# Designing a minibinder against a Trichomonas C2 domain protein

Our target was a C2 domain-containing protein from Trichomonas vaginalis. The site was a patch of beta strands and neighboring loops, where hydrophobic and charged side chains lie close together. Every structure and outcome here was computed, and none was tested at the bench.

Target sequence: MDSTPLIGHNAMQKNIYIRVEGVDAGTFPIDAKSEYVACVGPRATYRQHKCDFPVGGKPNNVWNFRYTDAYRSSFFVALYKKRIFGGNILIGELELNVAQFKPNVITTQIVTLKSAEIKYLPPRVRISVHISENGAQKFCAPFNSINIPVNPAPKGVAYY

Starting binder, 63 residues: MAKKYTDEEYEALAAIARKILIERNGGKPVGVAFFPEEIENPDLAGSPEYAEIIREAKEIYER

Computed backbone of the complex, before any changes:
Amino acid sequence: MDSTPLIGHNAMQKNIYIRVEGVDAGTFPIDAKSEYVACVGPRATYRQHKCDFPVGGKPNNVWNFRYTDAYRSSFFVALYKKRIFGGNILIGELELNVAQFKPNVITTQIVTLKSAEIKYLPPRVRISVHISENGAQKFCAPFNSINIPVNPAPKGVAYY
Amino acid sequence: MAKKYTDEEYEALAAIARKILIERNGGKPVGVAFFPEEIENPDLAGSPEYAEIIREAKEIYER
Repeated sequence: MDSTPLIGHNAMQKNIYIRVEGVDAGTFPIDAKSEYVACVGPRATYRQHKCDFPVGGKPNNVWNFRYTDAYRSSFFVALYKKRIFGGNILIGELELNVAQFKPNVITTQIVTLKSAEIKYLPPRVRISVHISENGAQKFCAPFNSINIPVNPAPKGVAYY
Repeated sequence: MAKKYTDEEYEALAAIARKILIERNGGKPVGVAFFPEEIENPDLAGSPEYAEIIREAKEIYER
């Protein structure tokens, strides 16, 4: 019997729910017919978890994945310009540590992505994050009322 | 807070602001968006021009 090891062997894995509430592509070139693709998830898989949406809109999706240790867990948020042919063009992305978010509340933040092209103003995304450690499902938790824009430099991880 | 809008109202205000920016940009589309936090406090918009555009959008919307 070949058994696959469980990722962690806690009886209950902790859930994270993410919604992209809005995007700001900054000065990245777009036109009125352009579409975006948002990708959200762990480093190994986030490019597979995608949602297309029009300029001026937002993704109609709630991303959900599990984690076992917040200090060792992260997720990417990435924004692409959709192409009719070839691969999508990366606008920007950012890795966020799960431990940055208070569990069991909904936190909405504006985060500045690392721009794929330094010559463009960095893109930003407005995201809502719900880290559930108590069994509450997607976005069934009190709001953490802070909507302060978050720049990665103030977190002490990087200066730019 | 002096004012809060519904989600639909924030979207409408952001759309007005974006249209003003497009007009100022010679009709060329832009990827800039205006978030509810910036609509509530235009000083968060990152430039005086964007703050002015948000204030103008609010005047148009509330008229």

In the starting model, a binder loop ran along the target's D24, A25 and G26, and the binder's second helix faced the target's R124 and R126. Each design added swaps to the best binder so far, which we'll call the template. Swaps always refer to binder residues.

## The second helix and the end of the loop

We began with E37Q. The binder's E37, in the second helix, lay against the target's I110 and R126 and formed a salt bridge with that arginine. This swap presumably made the binder far inferior to the template. No reliable pose emerged. Glutamine keeps glutamate's size but drops its charge, so the charge probably mattered.

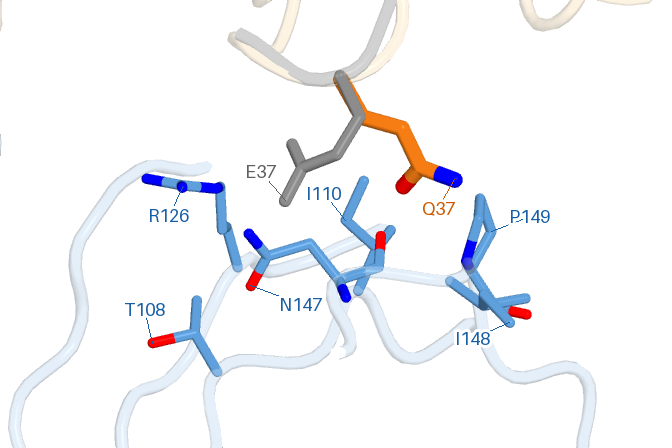
E37Q near the target's I110 and R126, with the old side chain gray, the new one orange and target residues blue. Only one of the repeated predictions is pictured each time, with dashes for its possible hydrogen bonds; the discussion ignores those that don't recur across predictions.

E37Y put an aromatic ring in place of that same glutamate. What we got was a steep decline in predicted binding, again without a credible pose. Whatever packing a ring might offer, it apparently could not replace the salt bridge.

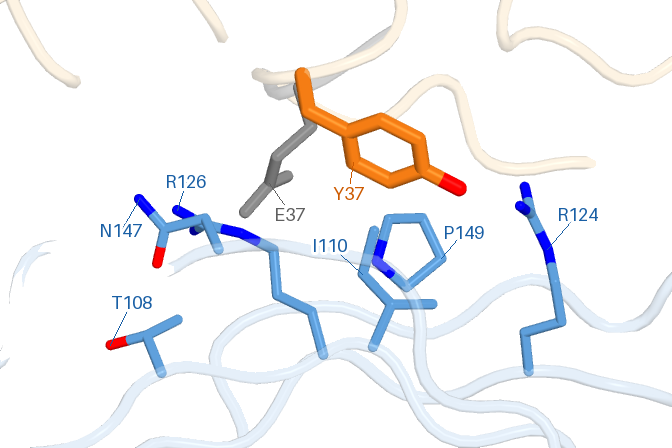
E37Y, overlaid on the template's pose, with the target's I110, R124 and R126.

Next came F35I/E38Q. The binder's loop residue F35 rested on the target's G22, V23, D24, I110, R124 and R126, while its E38 paired with R124. This sequence was predicted to bind much more loosely, and its placement was uncertain. A ring and a charge went together, so we can't divide the blame.

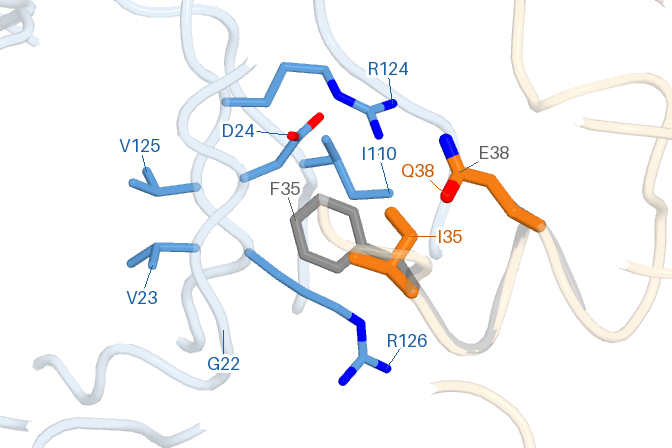
F35I/E38Q with the target's G22 to D24, I110 and R124 to R126.

G31A/F35L changed that phenylalanine along with the loop's G31, which made a backbone hydrogen bond with the target's A25. Computationally, it compared very unfavorably with the template and found no dependable pose. Alanine restricts the backbone and leucine is not flat, and either might have hurt.

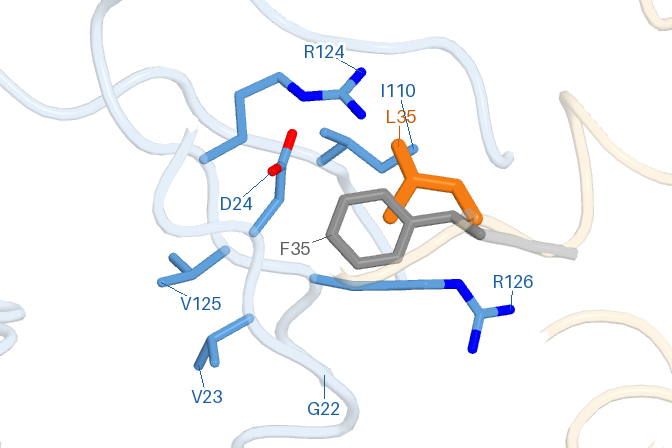
F35L, from G31A/F35L, near the target's V23, I110 and R126.

F35V changed only the ring that sat across the target's strands. It presumably left the binder inferior to the template, with no trustworthy pose. Valine is likely too small to cover that surface.

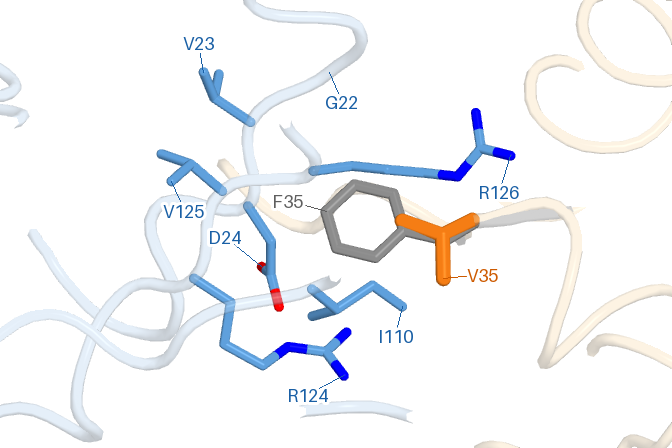
F35V with the target's G22, V23, D24 and I110.

E37K/E38L replaced both glutamates that paired with the target's arginines. The result was a sharp fall in predicted binding, and the binder could not be placed reliably. Plausibly, a positive charge and a hydrocarbon were poor partners for arginines, though neither swap was isolated.

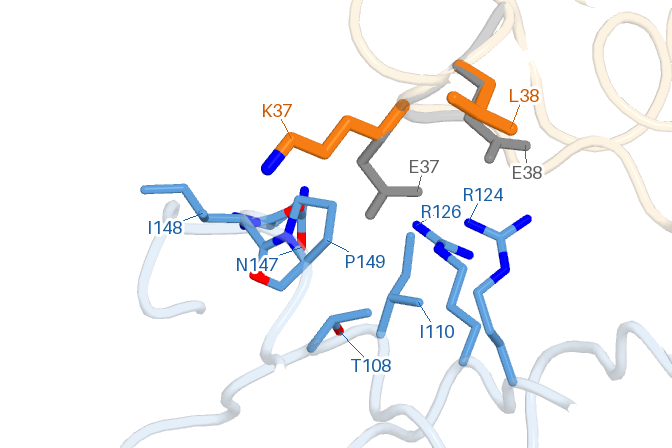
E37K/E38L facing the target's I110, R124 and R126.

Then came F35L alone, at the ring lying between the target's V23 and I110. The sequence was modelled as binding far more loosely, without a settled pose. Being hydrophobic was apparently not enough, which suggests the broad, flat ring mattered. Nothing in the contacts tells us why valine cost less.

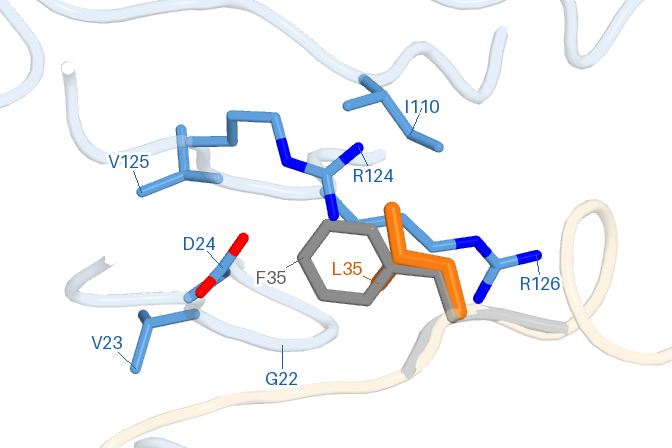
F35L with the target's V23, I110, R124 and R126.

E38D shortened the acid that paired with the target's R124. In the computation it bound very unfavorably compared with the template, and no pose was convincing. The charge was unchanged, so reach may have been the problem.

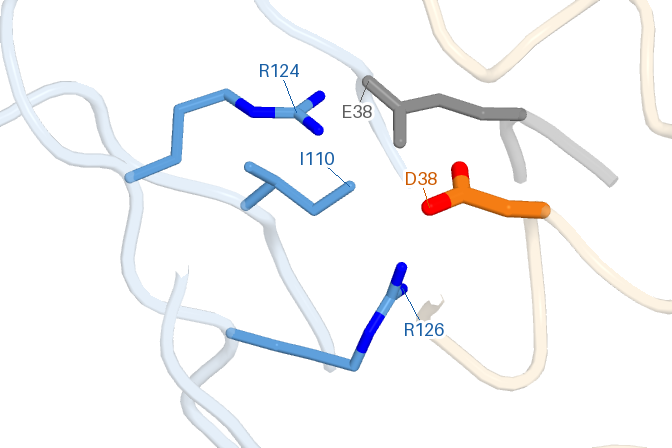
E38D near the target's I110, R124 and R126.

## The loop and its flanking helices

P29H/V32H changed two loop residues: P29, which touched the target's D31, and V32, which touched its G26. The pair presumably made the binder far superior, and this became the template.

The pose shifted. The binder's H29 lay against the target's P29 and made a backbone hydrogen bond with its I30, while the binder's H32 packed against and hydrogen-bonded to the target's D24. Elsewhere, the binder's R18 reached the target's V55 and G56, and the binder's G27 made a backbone bond with the target's A32. The added hydrogen bonds probably helped, but neither histidine can take sole credit.

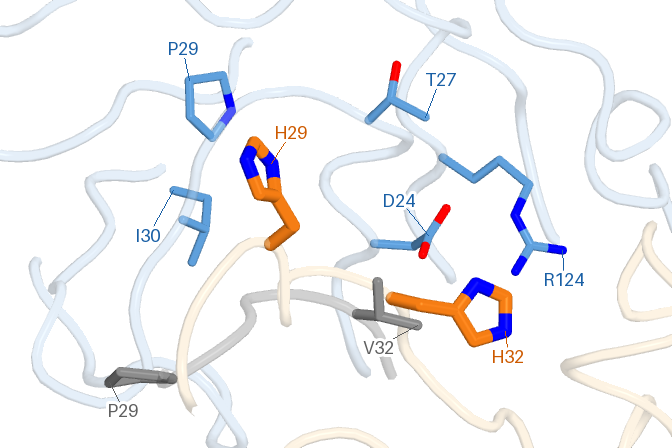
P29H/V32H with the target's D24, T27, P29 and I30.

R18L/E37P replaced the first-helix arginine touching the target's V55 and G56, along with the glutamate paired with its R126. Predicted binding declined heavily, and no reliable pose remained. Losing that salt bridge would fit the earlier designs, although proline may also have distorted the helix and R18L may have contributed.

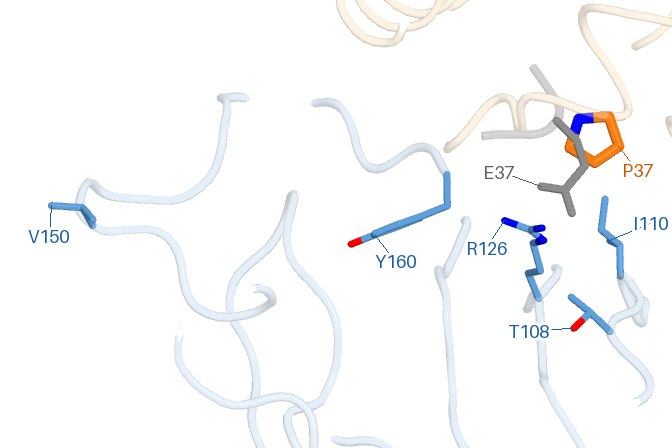
E37P, from R18L/E37P, near the target's T108, I110 and R126.

H32K replaced the histidine bonded to the target's D24. This sequence was predicted to bind more tightly, and it became the template.

The binder's K32 formed a salt bridge with D24, packed against the target's D24, G26 and L121, and made a backbone bond with G26. A long, positive side chain seemed to suit this spot, even with the target's R124 nearby. As the pose moved, the binder's R18 and G27 lost their contacts, its H29 met the target's T27, its A33 gained a backbone bond to R124, and its F35 reached V125.

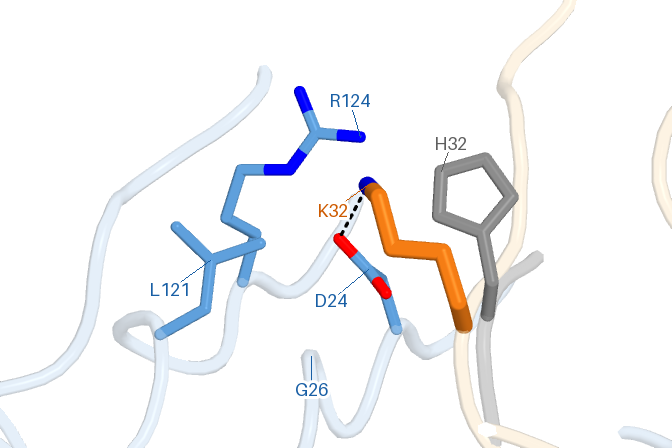
H32K with the target's D24, G26, L121 and R124.

F35Y/P36A altered the ring on the target's strands and the adjacent helix proline, which rested on the target's R126. Computationally, this binder compared very poorly with the template and had no dependable placement. The hydroxyl may have been hard to bury, or the proline's rigidity may have been missed.

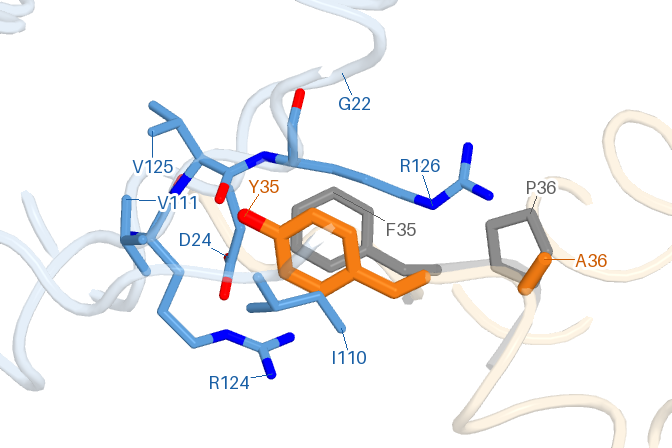
F35Y/P36A with the target's G22, I110, V125 and R126.

G31E added a side chain where the binder's backbone bonded to the target's A25. It presumably made the binder far inferior to the template. The glutamate touched the target's I30 and hydrogen-bonded to its Y36, and the binder's M1 met the target's S145. But the shifted pose lost the A25 bond, along with packing by the binder's H29, V30 and K32. Glycine probably let the loop lie close.

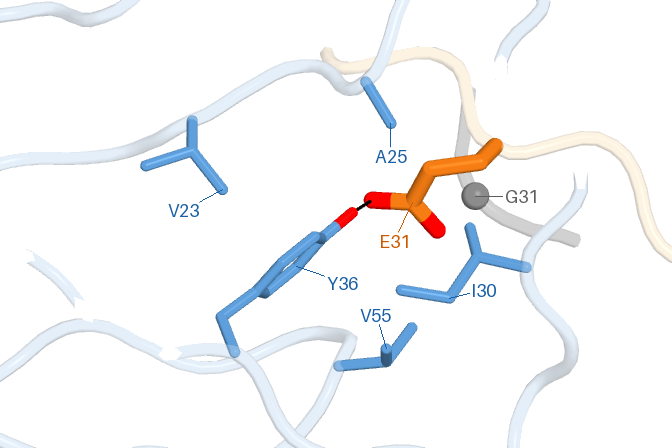
G31E with the target's A25, I30 and Y36.

H29F/F35L replaced the histidine touching the target's T27 and the ring on its strands. We got a large drop in predicted binding and no credible pose. F35L had been costly by itself, so this says little about H29F.

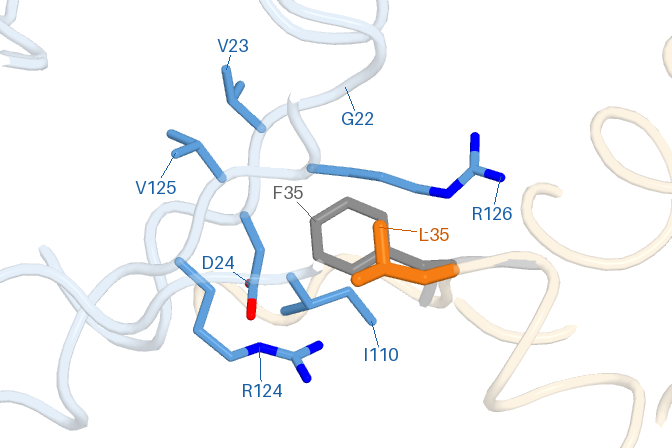
F35L, from H29F/F35L, near the target's V23, I110 and V125.

A33N changed a loop alanine that packed on the target's D24 and made backbone hydrogen bonds to D24 and R124. The sequence was modelled as binding more tightly, and it became the template. The pose adjusted, but asparagine kept those contacts and added a hydrogen bond to the backbone of the target's V23, the likely source of the gain.

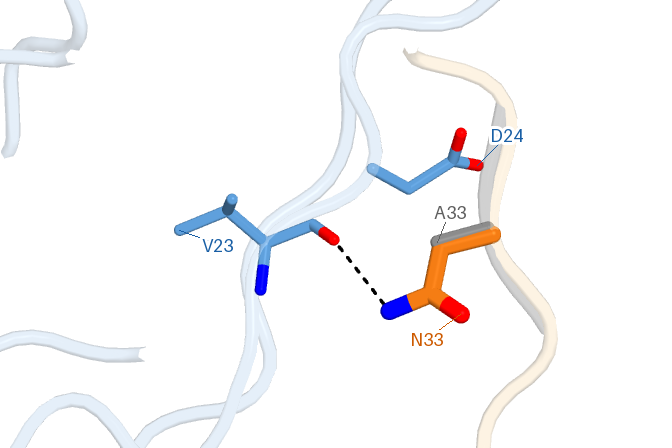
A33N with the target's V23 and D24.

## The helix opposite the arginines

E37D/E38Y changed the glutamates paired with the target's R126 and R124. Computationally, it bound unfavorably compared with the template. In a shifted pose, the binder's D37 still touched the target's I110 but paired with R124, while its Y38 lay against R124 and hydrogen-bonded to both that arginine and D24. The binder's K32 was no longer near R124's like charge. These gains apparently did not make up for losing the bridge to R126.

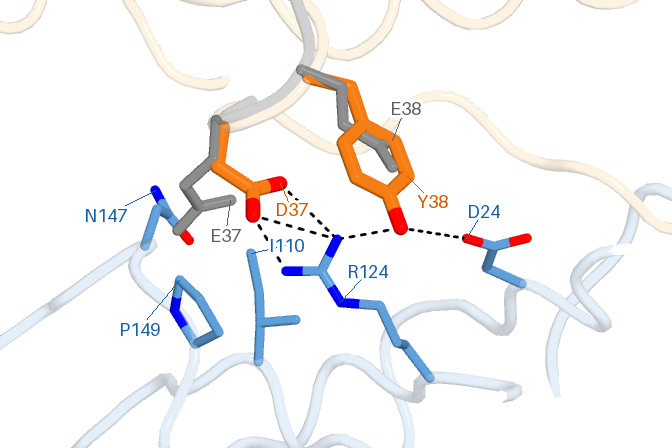
E37D/E38Y with the target's D24, I110 and R124.

E38I put a branched hydrocarbon in place of the acid paired with the target's R124. It presumably left the binder inferior to the template. The pose moved, the isoleucine only grazed the target's Y159, and the binder's V30 lost contact with the target's D31. The missing salt bridge was the likely cost. This was milder than E38D, but the templates differed.

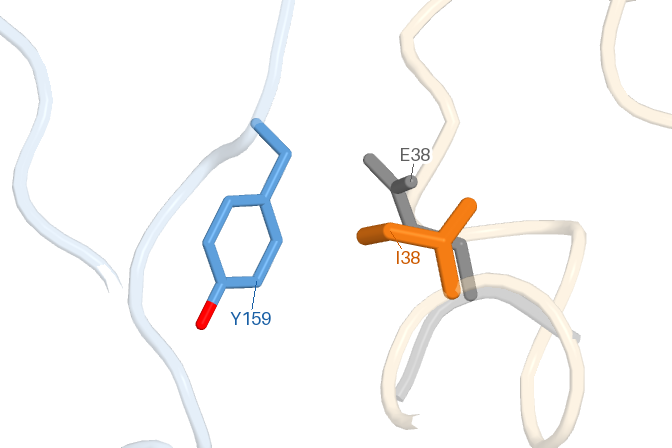
E38I beside the target's Y159.

## The whole interface

The best design carried P29H/V32K/A33N. It was predicted to bind far better than the starting binder, with a confidently modelled interface.

Its sequence: MAKKYTDEEYEALAAIARKILIERNGGKHVGKNFFPEEIENPDLAGSPEYAEIIREAKEIYER

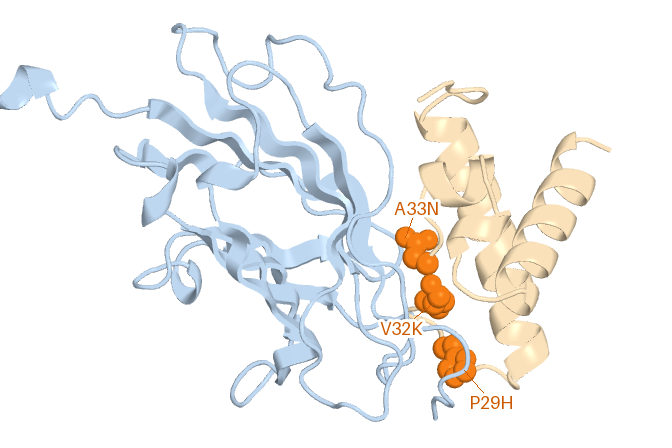
The final complex, with the target pale blue, the binder pale orange and the side chains changed from the start as orange spheres.

So what does this target want? The predictions favor phenylalanine at binder position 35, spread across the target's strands, and glutamates at 37 and 38 to meet the target's R126 and R124. In the binder's loop, they favor glycine at 31, lysine at 32 to pair with the target's D24, and asparagine at 33 to bond with the backbone of its V23. The binder's H29 and P36 belonged to this arrangement too, though neither was changed alone.

The predictions argue against aliphatic replacements for the binder's ring, against neutralizing or shortening its two glutamates, and against a bulky side chain at 31.